# Redesigning a helical minibinder against a ParB/Sulfiredoxin domain-containing protein

The surface covered by this binder is mostly helical, with aromatic and aliphatic side chains lying among acidic ones and a short loop at one edge. It belongs to a ParB/Sulfiredoxin domain-containing protein from the FCB group, and the sequence used may be just one domain of it. Nothing was measured in the lab: every structure and outcome here was computed.

Target sequence: MPDAFLQIPTEQIDSRRLPLRGRVDDEDLQTLINSISRYGVIEPVIVRPTDDGDYELIVGRRRFEACIRLGYDTIPAIVRRVSDDRARELAFQTNLQVSLLNIADEVDFLRKADVFHLSDEQLSERYGLTPQEASVVRRFNRLPPPIREAVRTGEIDERRALALSRLERETDKTRVFRYIAQHDPPIDQVEDIVDRIESGDAPQI

Starting binder, 76 residues: SKEEQRREYKIQLDFKLLRLKQAFENFKKAVKYYKEFKKSSESFKEMLLKLVEKRLEELIKAAELFAEQLEKYIKS

Folding the sequences together gives this model.
């Protein structure tokens, strides 16, 4: 069944019960604020109705906070009628993808120590990474600096950023990164965009 | 040189300390989520408990790696 899509007064949305993922730096939120100020909120937040006729925010905490700072009276929202338990589970599931604290700090350390010339096996043996972790930090290290910084600041999560490492052309990485910054798409959508670019399709972004 | 080896061991030790601190924060976060959702369905709580257990195992491993590196550094 289709969910209701509405412009909802921001004063009617309660965000206090949504579990917070890790702290978002004010500087990190400023990039989203600038994007929304210029282009508007393109991806709606997800809310559910409450018993008193208001709404509870389930997904889109950063977009909601940015809109509040901008002074917007309304925000585009999808209304889903779910129980308390289901709403909290959904909010948690969208936030569970907030990674282990901070691959960008690990990579920053390893770059400053000038150790990426080592093989993955040497990184694993000397720095206590699993082979999978060594591959991941090396992939992250090859991302353009603006993207690595966006992960460090929380503008983009590790999983969406690492999906960009699959793209060969830096211009494709930048284009998809800009789309992510503007639209905050879920990981499934990002992976679909990347899959289409890799296959030679021209996704509309 | 021995001095270069000792410096390399210190760098490795400092990285393993960074990882240990991250593992501890991840473990605390998992426990916090378990507490926040303790009234949820049994299947969701079971998933969160498995997450707590996974983060604890990662913390223990990080501590073992740090201790092992500390012994190397002390002996260098």
């Amino acid at each position: 069944m289709p969910d209701a899509f509405l412009q909802i007064p921001t004063e009617q949305i309660d965000s206090r019960r949504l579990p917070l993922r890790g702290r978002v730096d004010d500087e990190d939120l400023q990039t989203l604020i600038n994007s929304i100020s210029r282009y508007g909120v393109i991806e709606p937040v997800i809310v559910r109705p409450t018993d008193d006729g208001d709404y509870e925010l389930i997904v889109g905490r950063r977009r909601f906070e940015a809109c509040i700072r901008l002074g917007y009276d309304t925000i585009p929202a999808i209304v889903r009628r779910v129980s308390d338990d289901r709403a909290r589970e959904l909010a948690f599931q969208t936030n569970l993808q907030v990674s282990l604290l901070n691959i960008a700090d690990e990579v920053d350390f390893l770059r400053k120590a000038d150790v990426f010339h080592l093989s993955d096996e040497q990184l694993s043996e000397r720095y206590g990474l699993t082979p999978q972790e060594a591959s991941v930090v090396r992939r992250f290290n090859r991302l353009p600096p603006p993207i690595r910084e966006a992960v460090r600041t929380g503008e983009i999560d590790e999983r969406r950023a690492l999906a960009l490492s699959r793209l060969e052309r830096e211009t494709d990485k930048t284009r998809v990164f800009r789309y992510i910054a503007q639209h905050d798409p879920p990981i499934d959508q990002v992976e679909d965009i990347v899959d289409r670019i890799e296959s030679g399709d021209a996704p509309q972004i | 040189s021995k001095e270069e080896q000792r410096r390399e061991y210190k760098i490795q030790l400092d990285f393993k300390l960074l990882r240990l601190k991250q593992a501890f924060e991840n473990f605390k976060k998992a426990v916090k989520y378990y507490k926040e959702f303790k009234k949820s369905s049994e299947s969701f709580k079971e998933m969160l408990l498995k997450l707590v257990e996974k983060r604890l195992e990662e913390l223990i491993k990080a501590a073992e790696l740090f201790a092992e590196q500390l012994e190397k550094y002390i002996k260098s």

In the starting model, the binder's first helix laid I11, D14, F15 and L18 against the target's F109. Binder Q12 and K16 met target R126 and Y127, while binder R19 formed salt bridges with target E106 and E133. Farther along, binder F37, F44, M47 and L48 covered a second patch around target R88, E89 and F92.

Each candidate was built from, and compared with, the best design up to that point, which I call the reference.

## F15->Y and Y33->F

The candidate combining F15->Y with Y33->F came out behind in the prediction. In the reference, binder F15 sat among the target's E106, F109, L110, Y127 and L129, whereas binder Y33 only grazed target L20 and R21.

The changes added a hydroxyl to one ring and removed it from the other. The variant could not be placed reliably on the target, so there were no new contacts to interpret, and this pair alone could not show which change mattered. The starting design remained the reference.

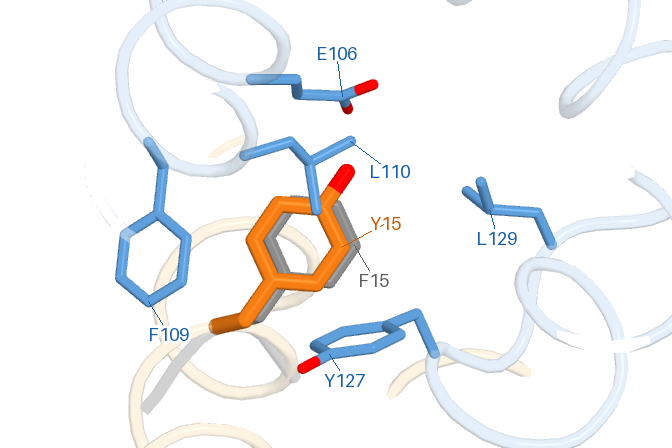
F15->Y overlaid on the earlier pose near target E106, F109, L110, Y127 and L129, with the old side chain gray, the new one orange and target residues blue. These views use one predicted model apiece and draw its polar contacts as dashes; the text goes by what most predictions agree on, which may be fewer bonds.

## F15->Y

With F15->Y alone, predicted affinity fell, and again the model found no trustworthy placement. The tyrosine was therefore enough to cause a loss without the change at position 33.

Phenylalanine offers a nonpolar ring to the target's F109, L110 and L129. A hydroxyl at its tip needs both room and a hydrogen-bond partner, and this site plausibly lacked one or the other. The change was dropped.

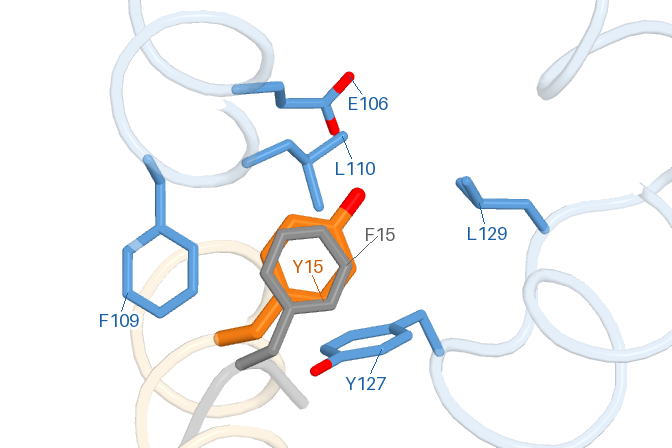
F15->Y beside target E106, F109, L110, Y127 and L129.

## Y33->D and M47->Q

Computed binding went up when Y33->D was paired with M47->Q. Binder D33 had no lasting contact where the tyrosine had brushed the target. On the second helix, M47 had rested against target F92, while the new Q47 lay against target L96, which binder L51 now reached as well.

Glutamine is about as long as methionine but has a polar end, which may suit a partly exposed position. The second helix may also have settled more comfortably beside L96. Neither change was tested alone, so the credit stayed shared, and both entered the new reference.

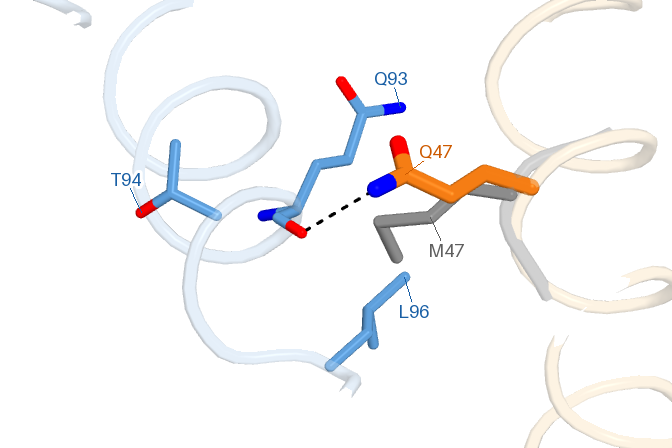
M47->Q near target Q93, T94 and L96, with the old binder superposed on the new pose.

## K29->Q and L51->Q

The pair K29->Q and L51->Q left predicted affinity about where it was. Binder K29 had leaned on target L100, and Q29 made only glancing contact with target R21, G22 and L100. Binder Q51 kept the leucine's contact with target L96.

Apparently these positions could accept a neutral amide, although opposing effects could have cancelled. Neither change was kept.

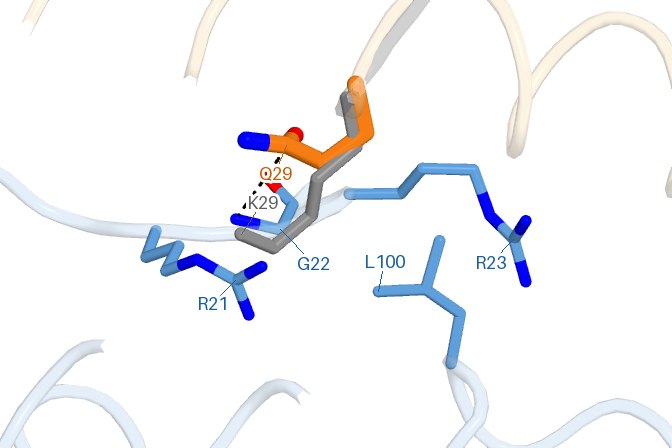
K29->Q near target R21, G22, R23 and L100, with the old binder superposed on the new pose.

## L18->A and N26->V

A candidate carrying L18->A and N26->V was predicted to bind far worse. Binder L18 had fitted against target E106 and F109, but alanine reached neither and only skimmed target L101. Position 26 was marginal both before and after, with asparagine near target S99 and L100 and valine near L100. The contacts of binder K29 with target L100 and binder L51 with target L96 also disappeared.

Shortening the leucine probably uncovered nonpolar surface beside F109. Valine is also a relatively poor helix former, so it may have contributed. Both changes were discarded.

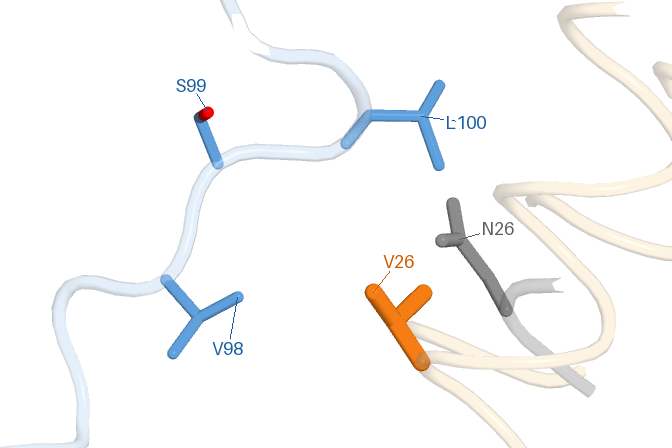
N26->V beside target V98, S99 and L100.

## I11->D and K16->H

Predicted affinity decreased sharply with I11->D and K16->H. Binder D11 still touched target F109, as isoleucine had, and added a hydrogen bond to target Y127. Binder K16 had bonded to the backbone of target R126 and lain along Y127, whereas H16 bonded to the Y127 backbone instead. Binder E8 and Q12 made new contacts with target R126, and binder R19 lost touch with target L129.

New hydrogen bonds did not rescue this candidate. Putting a carboxylate against an aromatic face likely carried a cost for shedding water, and histidine lacks lysine's reach and dependable charge. The two effects could not be separated, and the reference stood.

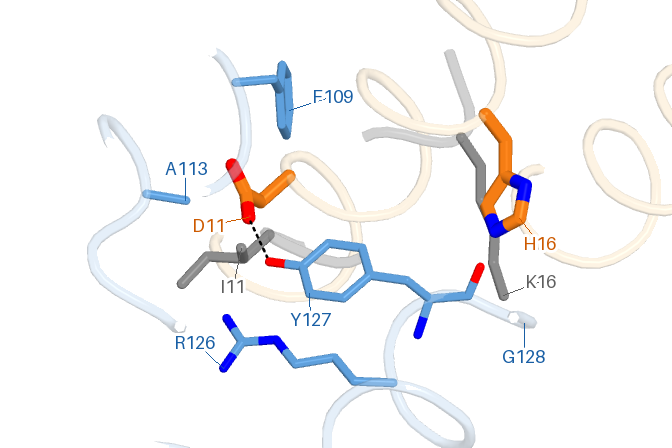
I11->D and K16->H with target F109, A113, R126, Y127 and G128.

## Q12->Y and Q69->M

Q12->Y together with Q69->M came out far behind in the prediction. Binder Q12 had nestled against target R126 and Y127, and binder Q69 had just reached R126 from the second helix. No dependable pose emerged for the variant.

A bulky tyrosine may have crowded this edge of the site, but that is an inference from the old contacts, and methionine was not cleared of a role. Neither change went forward.

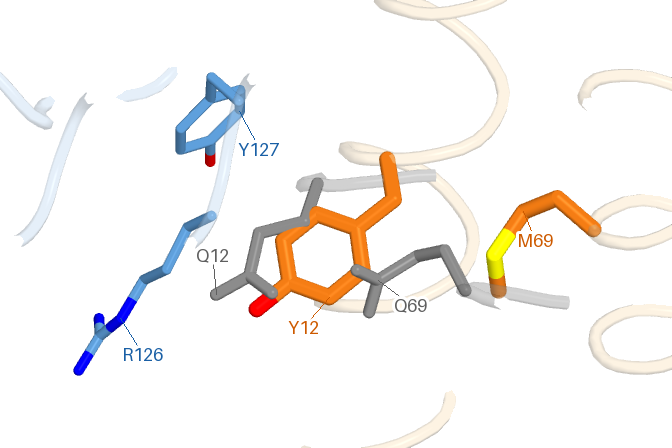
Q12->Y and Q69->M beside target R126 and Y127.

## L49->K

Computed binding was essentially unchanged by L49->K. Neither leucine nor lysine at this second-helix position made sustained contact with the target. A charged side chain is often easy to accommodate away from an interface, which fits the result. The reference kept its leucine.

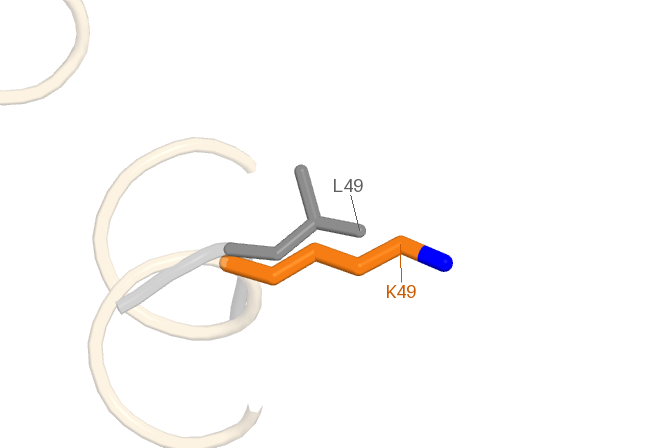
L49->K with the old binder superposed on the new pose and no target residue near enough to draw.

## Q22->N

The single change Q22->N raised predicted affinity. In the reference, binder Q22 simply rested against target E106. Asparagine, shorter by one methylene, hydrogen-bonded to E106 and lay against target N102. Elsewhere, binder F37 gained contact with target E89, and binder L51 let go of target L96.

The shorter side chain seems to have held its amide at a better distance from the glutamate. Here the gain could be assigned to one change, and N22 became part of the reference.

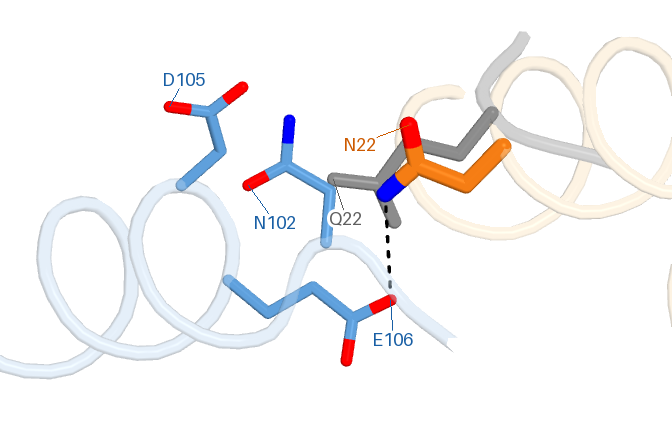
Q22->N among target N102, D105 and E106.

## S40->G

S40->G made no appreciable difference to predicted affinity. Binder S40, in the loop between the helices, had touched and hydrogen-bonded to target E89. Glycine only brushed target D85 and E89, but the neighbouring binder S41 picked up a hydrogen bond to E89.

One serine may have substituted for the other, or this peripheral bond may have been worth little. The change was not retained.

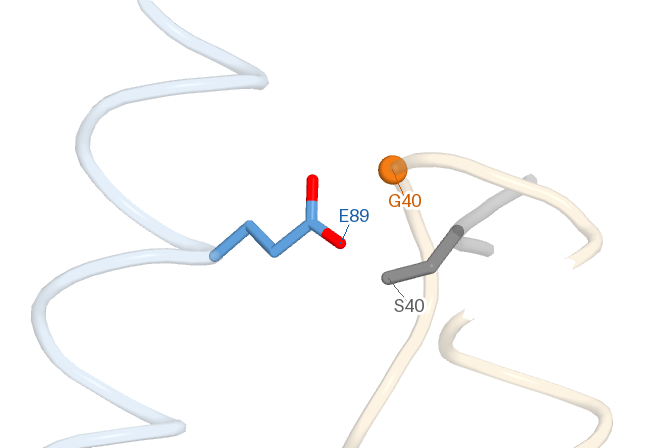
S40->G beside target E89, with the old binder superposed on the new pose.

## F15->W and R55->K

With F15->W and R55->K, computed binding went down. Binder W15 preserved the contacts with target E106, F109, L110 and Y127 and added a hydrogen bond to the Y127 backbone, but it lost L129. Binder K55 gave up arginine's faint contact with target Q97 and L100.

The neighbours rearranged too. Binder Q12 stopped lying against target R126 and Y127, and took over the R126 backbone bond from binder K16. Binder E8 formed a salt bridge with target R126, and binder N22 bonded to target N102.

As with tyrosine, a larger and more polar ring may have fitted less well than phenylalanine, though R55->K could share the blame. The reference was unchanged.

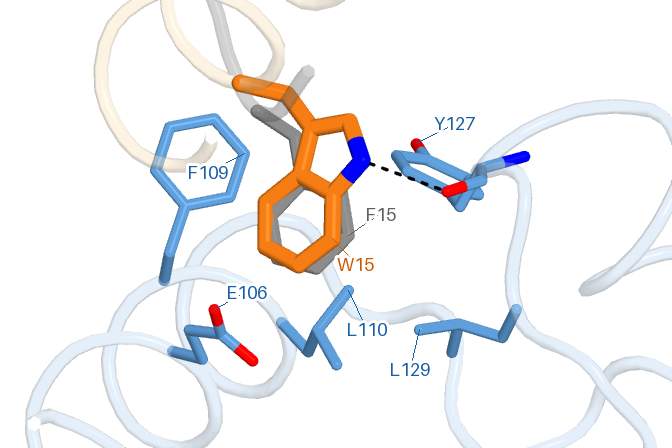
F15->W among target E106, F109, L110, Y127 and L129.

## A23->G and L48->A

The candidate with A23->G and L48->A came out ahead in the prediction. Binder position 23 had no persistent target contact as either residue. Binder L48 had touched target F92, and alanine no longer did. The binder moved on the target, and its F37 left target R88, E89 and F92.

The contacts do not explain this gain, especially as glycine usually weakens a helix. Releasing the second patch may have let the first helix sit better, but neither change was isolated. Both were carried into the reference.

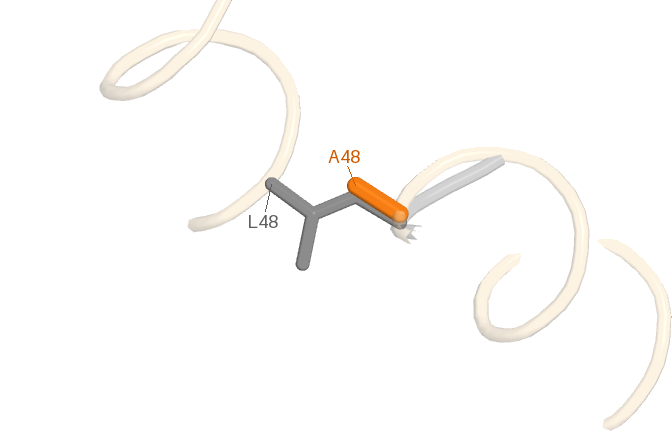
L48->A with the old binder superposed on the new pose and no target residue within drawing range.

## F15->D and S41->T

Predicted affinity fell steeply for F15->D with S41->T, and the model could not settle on a credible complex. Binder F15 had still occupied its site among target E106, F109, L110, Y127 and L129, while binder S41 by then had no regular target contact.

Aspartate removed the ring and would have brought a negative charge close to E106 and the nonpolar side chains around it. That made it the likelier cause, consistent with the other replacements at position 15. Both changes were set aside.

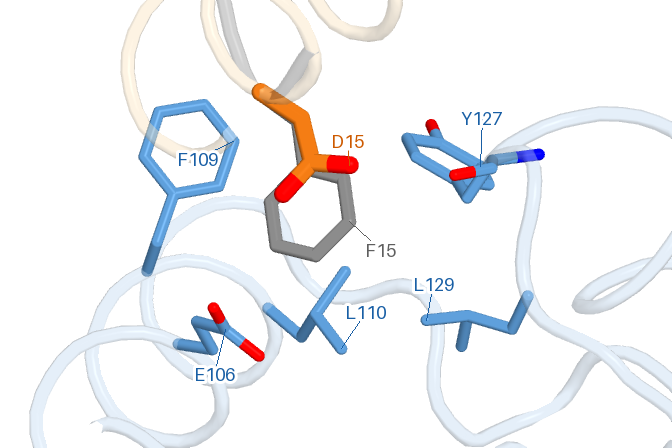
F15->D overlaid on the earlier pose, with target E106, F109, L110, Y127 and L129.

## Q12->N and N26->Q

Making Q12->N and N26->Q together produced a large decrease in predicted affinity. Binder Q12 had lain against target R126 and Y127, and N12 kept Y127 while bonding to the R126 backbone. Binder N26, which in this reference touched target L101 and hydrogen-bonded to N102, lost both contacts as glutamine.

The binder also repositioned. Its K16 lost target R126 and Y127, and its N22 no longer rested on target N102, although its E8 gained a salt bridge with R126. Both changes preserved the amide, which suggests that side-chain length mattered at one or both positions. Neither was adopted.

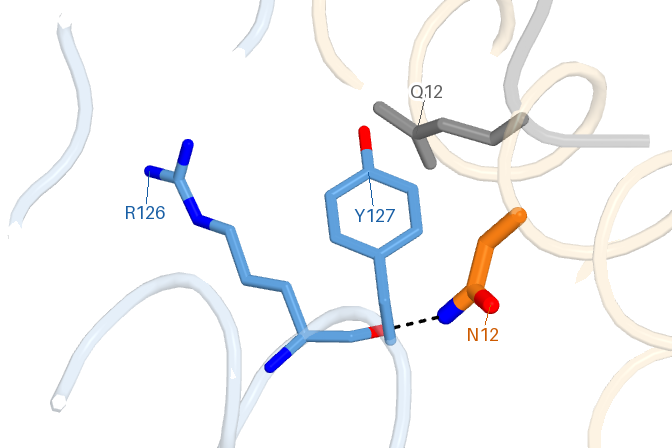
Q12->N beside target R126 and Y127.

## Q69->R

The Q69->R candidate was predicted to bind worse. Binder Q69 had only grazed target R126, whereas arginine formed a salt bridge with target E125 and a hydrogen bond to its backbone. However, the binder shifted, and its K16 lost the bond to the target's R126 backbone.

An exposed salt bridge often yields little because water competes for both partners, and this one may have drawn the binder out of a better position. Glutamine was retained.

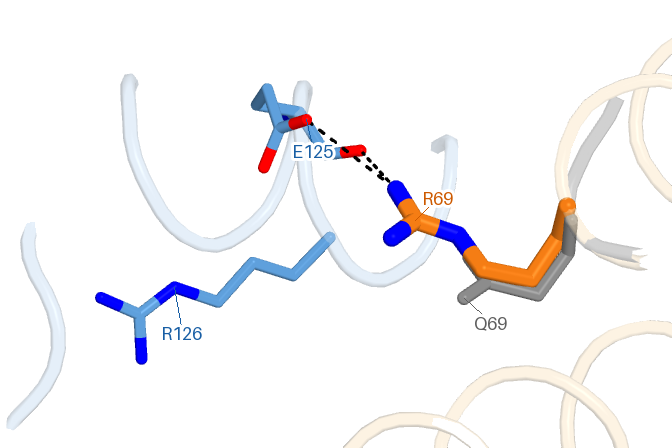
Q69->R near target E125 and R126, with the old binder superposed on the new pose.

## What this target wants from a binder

The best design overall carried Q22->N, A23->G, Y33->D, M47->Q and L48->A. It was predicted to bind far better than the starting design, with a confidently modelled interface.

Final sequence: SKEEQRREYKIQLDFKLLRLKNGFENFKKAVKDYKEFKKSSESFKEQALKLVEKRLEELIKAAELFAEQLEKYIKS

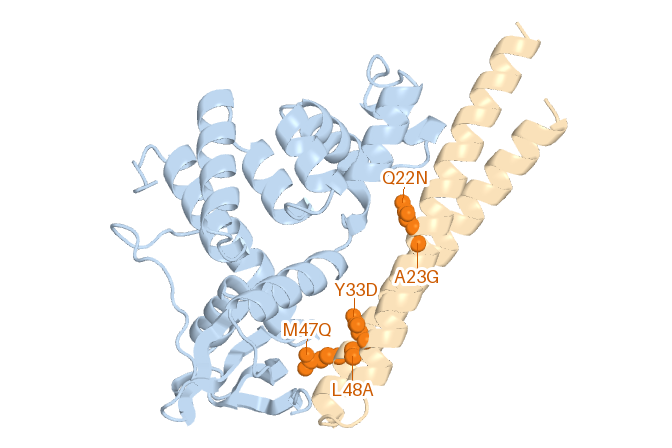
The final complex, with the target pale blue, the binder pale orange and side chains that differ from the start shown as orange spheres.

The predictions favor an interface carried by the binder's first helix. At its centre, they favor phenylalanine at position 15, flanked by nonpolar I11 and L18 over the target's F109. Binder D14 also touched F109, and binder R19 paired with target E106 and E133, though neither was varied.

Around that centre, the predictions favor polar side chains of the right length. Binder N22 bonded to target E106, and binder N26 to target N102. At the other end, binder Q12 and K16 lay along target Y127, with the lysine bonding to the R126 backbone, and binder L65 touched target G128. Support for I11, Q12, K16, L18 and N26 came only from paired changes, so their individual importance is less certain.

The predictions argue against enlarging or adding polarity to position 15, putting charge against F109, or trimming the nonpolar side chains beside it. They also discourage trading the K16 backbone bond for peripheral salt bridges. Contact with the patch around target F92 appeared dispensable, since the best design did without it.